The starting design is a helical, 74-residue minibinder against an AB hydrolase-1 domain-containing protein from leotiomyceta. All structures and outcomes here are computed predictions, unverified by measurement.

Target: MSKPSILFFPGSFVLVSLYQPIFDAVSEAGYEIKGIHPPSVGPSSRQGRDGPAPSMYDDATVIAQEAEKLADQGKDVIIIAHSYGGVPVSQSPRGLGKLERKAQGKPGGVVRLAYMTCLVPAIGKSARDVLSSMPEAKPVPTSIDGNGWALQDDPAGTARLILQHMSPEGGEAIVRDFAKHSATSFVNELTYAGYKDIPVSYLVCEEDLIGPPEVQRAGIEMIEQVSGRKVDVTSVKAGHCPNLTAEKETIEWILSVAKKVQESQDAP

Starting binder: GMTIMDLFYALLDQLDNNEDISDDEFEEAMLEALDEWVEEADDEDKDRAEEQAENIAQFFRARLRRRRRRRRRR

Co-folded model of the target and the binder:
């Protein structure tokens, strides 16, 4: 009987430090939680990295390495994703589910995938395929560098879409601080579906303008059809970034998922 | 109008998924598409558009060089 350990994978462009208040609150409640800085996100504000921008599979490899490290210590692991992060998180846990590891005589393993207003494609589909189902989305200007790193080029315009509930100045300042993100990661097709074999929780953001609730619920329905299991669904009246505009509800959701996982492992 | 990211993804799909295009044919088509995209930009945006086109050309030229190295090893 032990508390699960939590890995958190951010949305595109976002420095993992932006979620630190969420991590602090979850840690204060007694859960181990670690944010993963993705290969696909640059190391600092407005930057990418030298060399070609990484793939979604590079992101998935880092998630798998972190999850395996915790599992080898005997931990039950929850992997939480935000937005784009749903794709590499779904890709990541081949061979790392707790039931799979137990069959191999290994300790621990992944016991939950938790999606916070995420893109969750079917096998053979990419993040861009999911987004292309939304023909009325307004384009937001981005730029691209010679190594394939994209940057949010109109912070005010992006903020009106992902932070529409904040003051315009506050939202713009947040987006101006974003790093570059790998443009190629958005077209990499999912080749493994972790949600088929691992129980799923989903936080639906009802006012999300990037991935509207219809798209989120289509993903949930696809997961239920593929896995044959019901998805644990929670809804919040928030936009694309509930970590910033519905922080209390986001923390409560994470803690409720962790408690459900802990109780299922402790049942008599 | 097509955004720079729409153009980037169209070119990426053509290079990665069109088995019938040679490297030289792809580069020629890419440069024509980039020139056309730059020409359509408003005068105030021409310098930025040219910079973006140069970045895209750099990206795809580097991608073509990596493909040629892999072919030579086989």
């Amino acid at each position: 009987m032990s508390k699960p350990s939590i890995l958190f994978f951010p949305g595109s462009f976002v420095l993992v430090s932006l979620y630190q208040p969420i991590f602090d609150a979850v840690s204060e409640a007694g859960y181990e939680i670690k944010g993963i800085h993705p290969p696909s996100v640059g190391p600092s504000s407005r930057q990418g990295r030298d060399g070609p921008a990484p793939s979604m599979y590079d992101d998935a490899t880092v998630i798998a390495q972190e999850a395996e490290k915790l599992a080898d210590q005997g931990k039950d692991v929850i992997i939480i994703a935000h937005s784009y992060g749903g794709v590499p998180v779904s890709q990541s846990p081949r061979g790392l589910g707790k039931l799979e590891r137990k069959a191999q005589g290994k300790p621990g393993g992944v016991v939950r995938l938790a999606y916070m207003t995420c893109l969750v494609p079917a096998i053979g589909k990419s993040a861009r395929d999911v987004l292309s189902s939304m023909p009325e989305a307004k384009p937001v200007p981005t730029s691209i560098d010679g190594n394939g790193w994209a940057l949010q080029d109109d912070p005010a315009g992006t903020a009106r879409l992902i932070l529409q509930h904040m003051s315009p100045e506050g939202g713009e300042a947040i987006v101006r601080d974003f790093a570059k993100h790998s443009a190629t990661s958005f077209v990499n097709e999912l080749t493994y579906a972790g949600y088929k074999d691992i129980p799923v929780s989903y936080l639906v953001c009802e006012e999300d303008l990037i991935g509207p609730p219809e798209v989120q619920r289509a993903g949930i329905e696809m997961i239920e059809q593929v896995s044959g299991r019901k998805v644990d669904v929670t809804s919040v009246k928030a936009g694309h970034c509930p970590n910033l505009t519905a922080e209390k509800e986001t923390i409560e959701w994470i803690l409720s998922v962790a408690k459900k996982v802990q109780e299922s492992q402790d049942a008599p | 109008g097509m955004t720079i990211m729409d153009l980037f993804y169209a070119l990426l799909d053509q290079l990665d998924n069109n088995e019938d295009i040679s490297d030289d044919e792809f580069e020629e088509a890419m440069l024509e598409a980039l020139d056309e995209w730059v020409e359509e930009a408003d005068d105030e945006d021409k310098d930025r558009a040219e910079e973006q086109a140069e970045n895209i050309a750099q990206f795809f030229r580097a991608r073509l060089r990596r493909r040629r190295r892999r072919r030579r090893r086989r």

On the binder's first helix, Met5, Phe8 and Tyr9 cover a patch formed by target Ile144, Ala183, Thr184 and Val187, while Asp6 forms a salt bridge with target Arg128. The third helix follows the target's strand and loop from Ser143 to Gly148. Each trial mutates the working design, meaning the best so far.

## Trial 1

Could Asn55Tyr + Phe59His tighten the binder's predicted hold?

Result: No, the modelled hold is far looser. Asn55 had hydrogen-bonded to the backbone of target Ile144, and Phe59 had covered the target's Gly146–Gly148 loop. The variant finds no reliable pose, and neither mutation can be blamed alone.

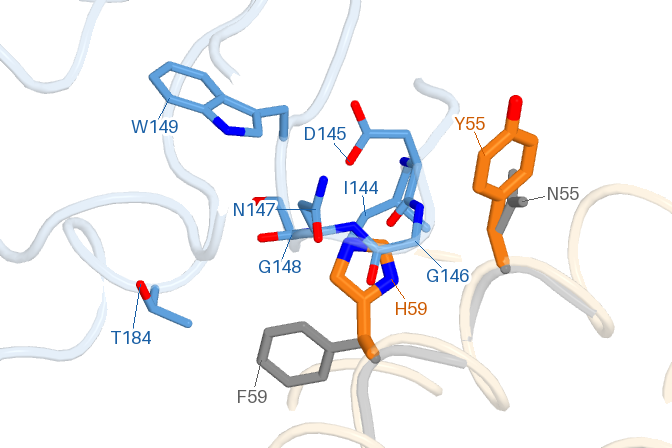
Asn55Tyr + Phe59His overlaid on the earlier pose near target Ile144 and Gly146, with old side chains gray, new ones orange and target residues blue. Throughout, dashed lines are the polar contacts of just the one model drawn; the text goes by what most predictions agree on, which may be fewer bonds.

## Trial 2

How does predicted binding shift, if at all, with Phe8Asp?

Result: It shifts sharply downward. Phe8 had nestled against target Ile144, Ala183 and Thr184, but the variant has no dependable placement. A small, charged side chain probably suits this largely nonpolar patch poorly.

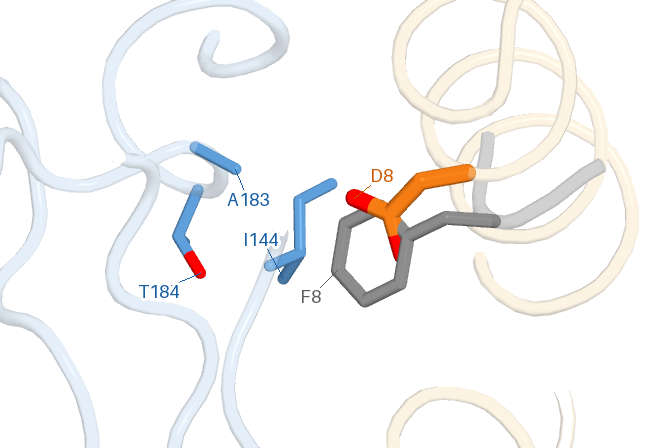
Phe8Asp beside target Ile144, Ala183 and Thr184.

## Trial 3

Does Tyr9Pro + Ile56Leu make the modelled association less stable?

Result: No, predicted stability is about the same. Pro9 keeps target Val187 but loses tyrosine's contacts with Arg128 and Ala183, while Leu56 still meets target Ile144. New contacts from binder Ile4 and Met5 may compensate. Neither mutation is kept.

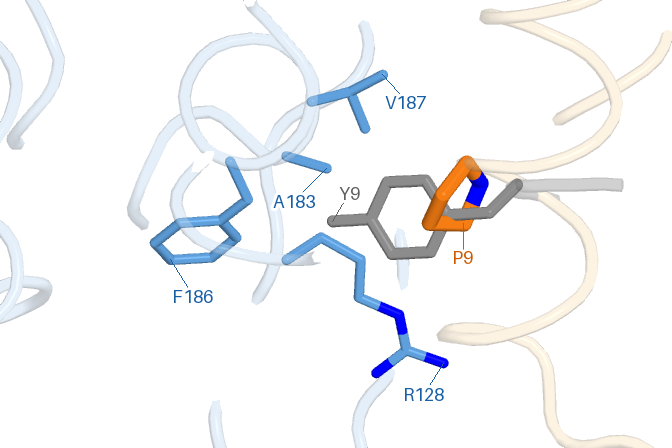
Tyr9Pro near target Arg128, Ala183 and Val187.

## Trial 4

Does Asn55Leu + Phe59His improve predicted binding?

Result: No, it makes computed binding far worse. No credible pose emerges. Leucine cannot reproduce Asn55's hydrogen bond to target Ile144, though the histidine, shared with trial 1, could also be responsible.

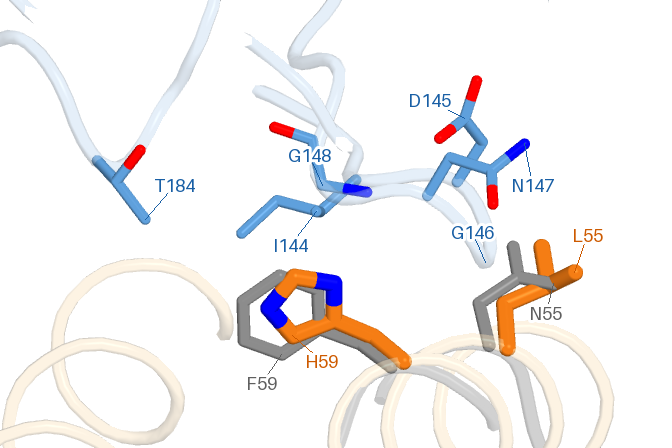
Asn55Leu + Phe59His along target Ile144 to Gly148.

## Trial 5

Is a colleague right to expect poorer binding from Leu12Ile + Gln52Val?

Result: Yes, predicted binding is poorer. Residue 12 only grazes target Thr184 and Val187 either way. Val52 loses glutamine's hydrogen bond to the target's Ile144 backbone and scarcely reaches Ser143. Binder Asn55 and Ile56 also stop pressing on Ile144, suggesting a looser third helix.

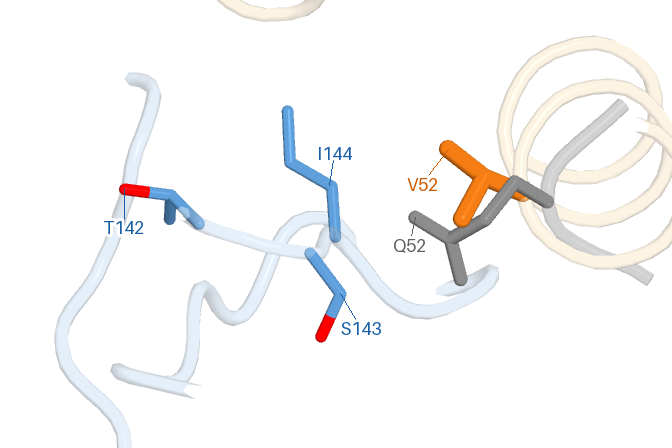
Gln52Val beside target Ser143 and Ile144.

## Trial 6

Does Phe59Asn do anything to predicted binding?

Result: Yes, it greatly weakens it in the model. Phe59 had lain across target Gly146, Asn147, Gly148 and Thr184, and the variant has no settled pose. Glycines leave backbone exposed, which a flat ring probably covers better than a small amide.

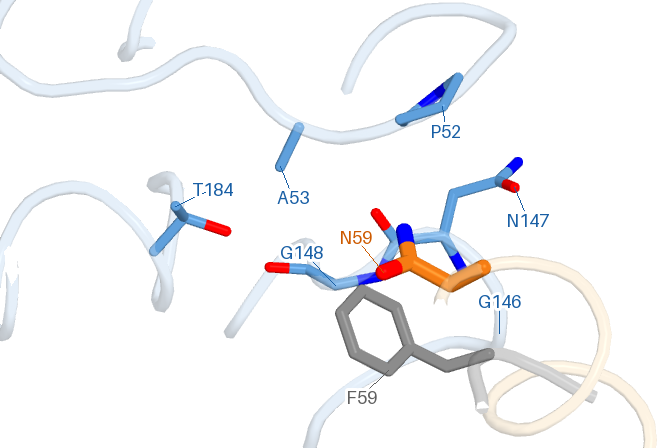
Phe59Asn near target Gly146, Gly148 and Thr184.

## Trial 7

Could Gln52Ile give a tighter modelled hold?

Result: No, the predicted hold stays similar. Isoleucine gives up the hydrogen bond to target Ile144 but, unlike valine, still rests against Ser143. Reach may matter more here than that bond. Gln52 stays.

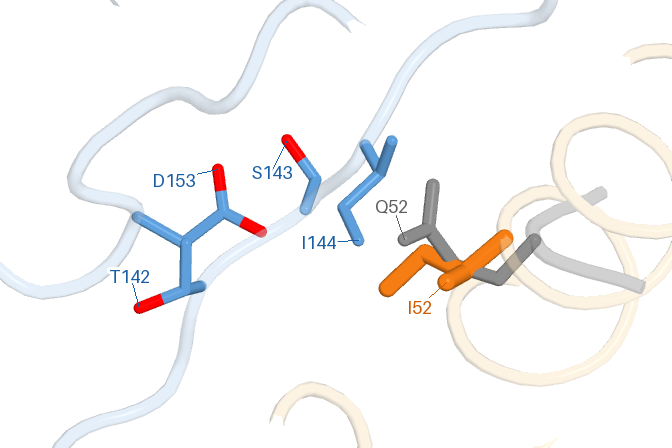
Gln52Ile beside target Ser143 and Ile144.

## Trial 8

Which way, if any, does Phe59His move predicted binding?

Result: It hardly shifts in the model. Histidine's ring loses target Asn147 and Thr184 but keeps both glycines and adds a hydrogen bond to Gly148's backbone. This implicates the Asn55 mutations in trials 1 and 4, at least alongside histidine. Phe59 stays.

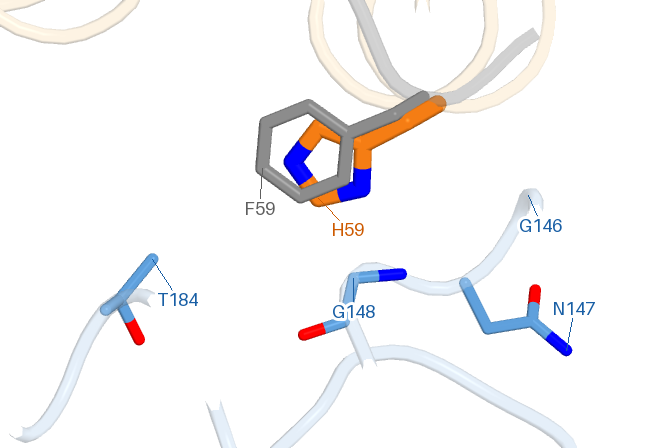
Phe59His against target Gly146 and Gly148.

## Trial 9

Does Arg48Tyr + Gln52Asn destabilize the predicted complex?

Result: Yes, the modelled association is far less stable. Arg48 had formed a salt bridge with target Asp153, and Gln52 had reached target Ser143 and Ile144. One mutation removes a charge and the other shortens a side chain, but with no trustworthy pose their effects cannot be separated.

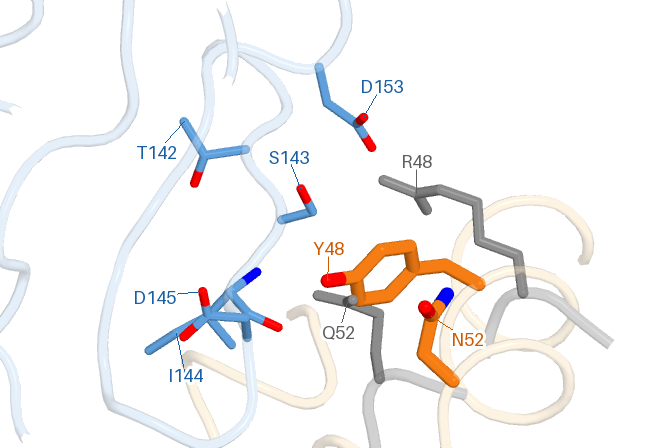
Arg48Tyr + Gln52Asn overlaid on the earlier pose near target Ser143, Ile144 and Asp153.

## Trial 10

Is Phe8Leu expected to improve binding?

Result: No, predicted binding is far worse, with no convincing placement. Leucine is nonpolar too, so the patch at target Ile144, Ala183 and Thr184 seems to need a ring's shape as well.

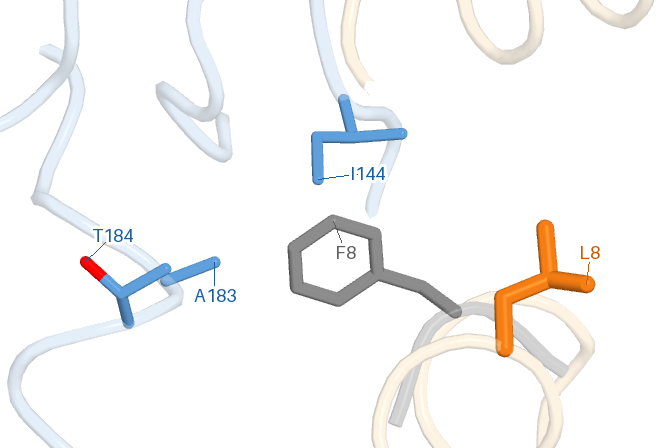
Phe8Leu overlaid on the earlier pose near target Ile144, Ala183 and Thr184.

## Trial 11

A colleague expects Ile4Val to bind more poorly. Does the model agree?

Result: No, it is predicted to bind more strongly. Ile4 only brushed target Thr142, and the smaller valine lightly touches Thr142, Ser143 and Ile144. Binder Asn55 and Ile56 lose packing against Ile144, so the contacts do not readily explain the gain. Val4 joins the working design.

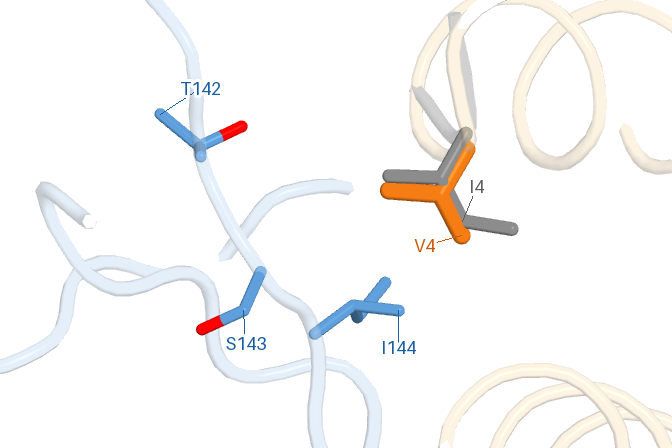
Ile4Val beside target Thr142, Ser143 and Ile144.

## Trial 12

Does Gln58Glu affect computed binding at all?

Result: Yes, the prediction is much weaker. Both side chains lie against target Gly146, so contacts offer no explanation. A negative charge may be unwelcome near the loop's backbone oxygens and target Asp145.

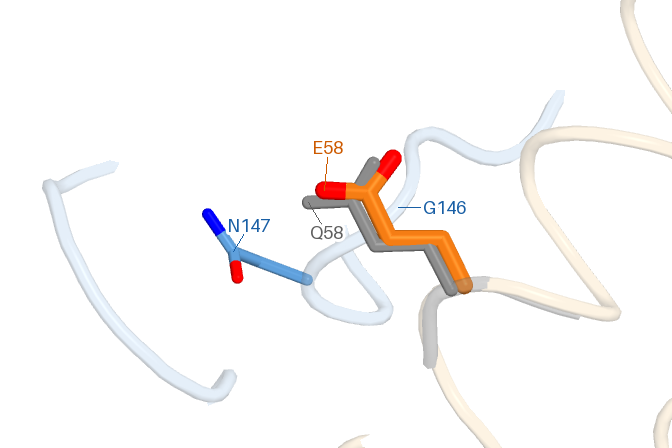
Gln58Glu near target Gly146 and Asn147.

## Trial 13

Could Phe8His + Gln58Thr strengthen the predicted grip?

Result: No, the modelled grip is similar. His8 keeps target Ile144 but loses Ala183 and Thr184, while the uncharged Thr58 still meets target Gly146. Retaining a ring at position 8 may help, as may new contacts from binder Met5, Arg48 and Asn55. Neither mutation is kept.

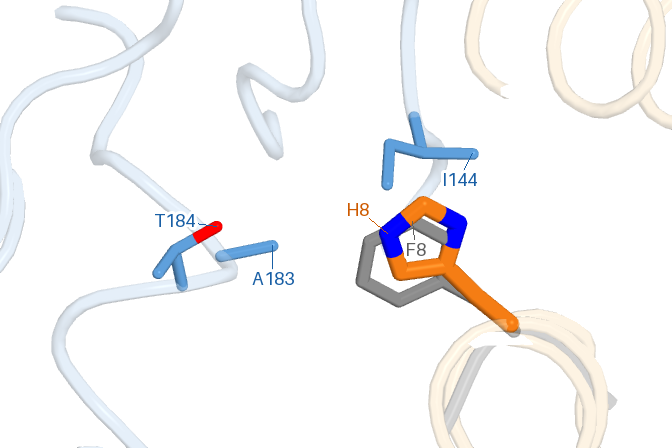
Phe8His beside target Ile144, Ala183 and Thr184.

## Trial 14

How does modelled binding respond to Phe59Leu?

Result: Predicted binding shifts downward. Leucine touches target Ile144 and the glycine loop, but Thr184 and the backbone hydrogen bond with Gly146 are lost. Both phenylalanine and histidine supported that bond, suggesting that a ring seats the helix better.

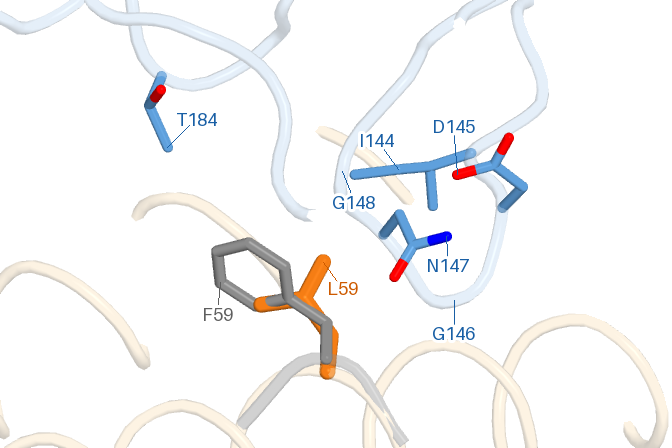
Phe59Leu near target Ile144, Gly146 and Thr184.

## Trial 15

Does Val4Phe make the computed association less stable?

Result: Yes, predicted stability falls. The ring presses on target Ile144, which valine only skimmed, but binder Phe8 loses target Thr184 and binder Asn55 loses target Gly146. The added bulk may displace its neighbours.

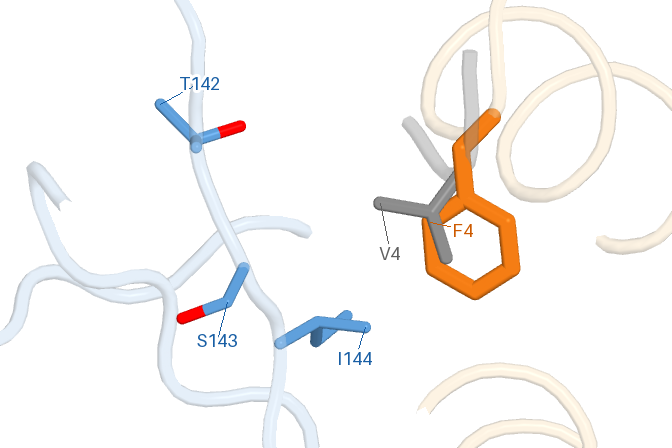
Val4Phe beside target Thr142, Ser143 and Ile144.

## Trial 16

Does Tyr9Leu improve modelled binding?

Result: No, predicted binding worsens. Leucine keeps target Arg128 and Val187 and gains Phe186, but loses packing and a hydrogen bond at Ala183. The proline variant lost these too without an overall penalty, so they cannot be the whole explanation.

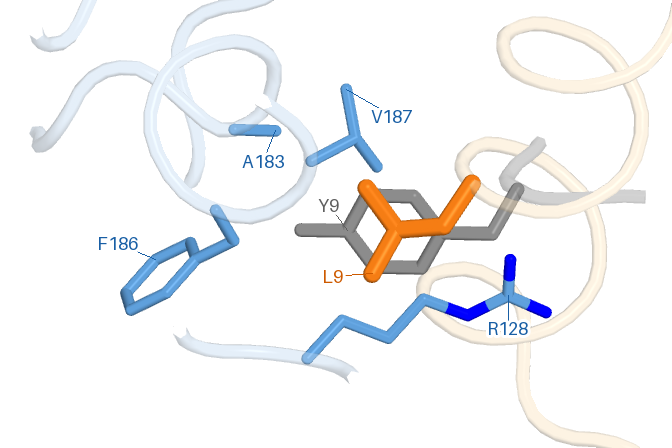
Tyr9Leu among target Arg128, Ala183, Phe186 and Val187.

## Trial 17

Is it true that Arg48Tyr + Glu54Arg has poorer predicted binding than the working design?

Result: No, it binds more strongly in the model. Tyr48 trades the salt bridge for a hydrogen bond with target Asp153 and leans on target Ser143, while binder Asn55 regains packing on target Ile144. Residue 54 makes no lasting target contact either way, though its charge reversal could contribute. Both mutations are kept. Tolerance of Tyr48 here casts suspicion on Gln52Asn in trial 9, although the backgrounds differ.

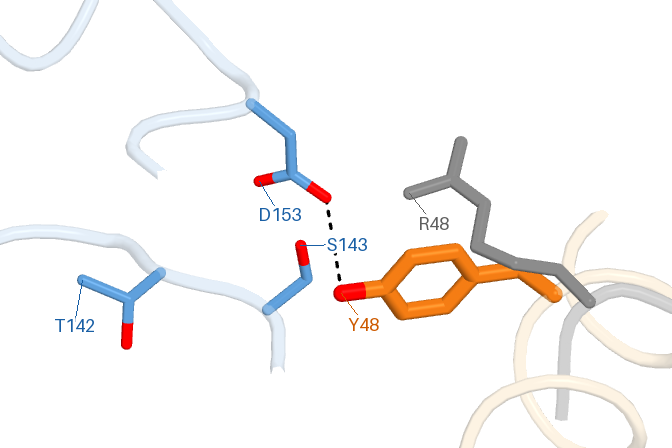
Arg48Tyr near target Thr142, Ser143 and Asp153.

## What the target favors

The best design carries Ile4Val + Arg48Tyr + Glu54Arg and is predicted to bind far better than the start.

Final binder: GMTVMDLFYALLDQLDNNEDISDDEFEEAMLEALDEWVEEADDEDKDYAEEQARNIAQFFRARLRRRRRRRRRR

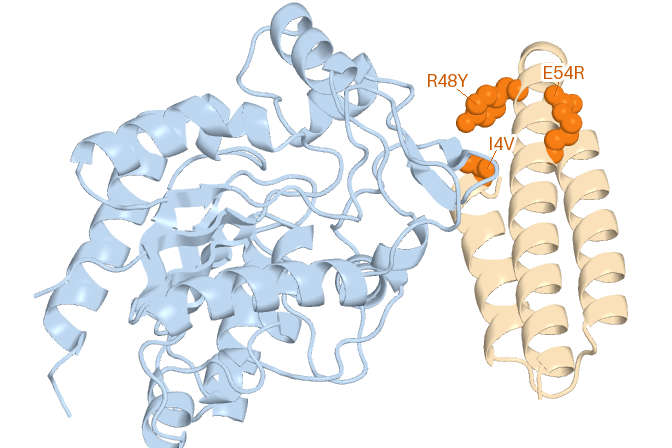
The final complex, with the target pale blue, the binder pale orange and the changed side chains as orange spheres.

The predictions favor rings at binder positions 8 and 59, the first against target Ile144, Ala183 and Thr184, the second across the target's glycine loop. Phenylalanine serves at both, and histidine is tolerated, though at 8 it was tried only alongside Gln58Thr.

On the first helix, they favor a small valine at 4 and tyrosine over leucine at 9. Met5 and Asp6 supply packing and a salt bridge but were never varied. On the third, they favor Asn55 bonding to the target's backbone, enough length at 52 to reach target Ser143, an uncharged residue at 58, and Tyr48 together with Arg54.

The predictions argue against leucine or aspartate at 8, leucine or asparagine at 59, phenylalanine at 4 and glutamate at 58. Evidence against replacing Asn55 or shortening residue 52 is less direct, since it comes only from paired mutations.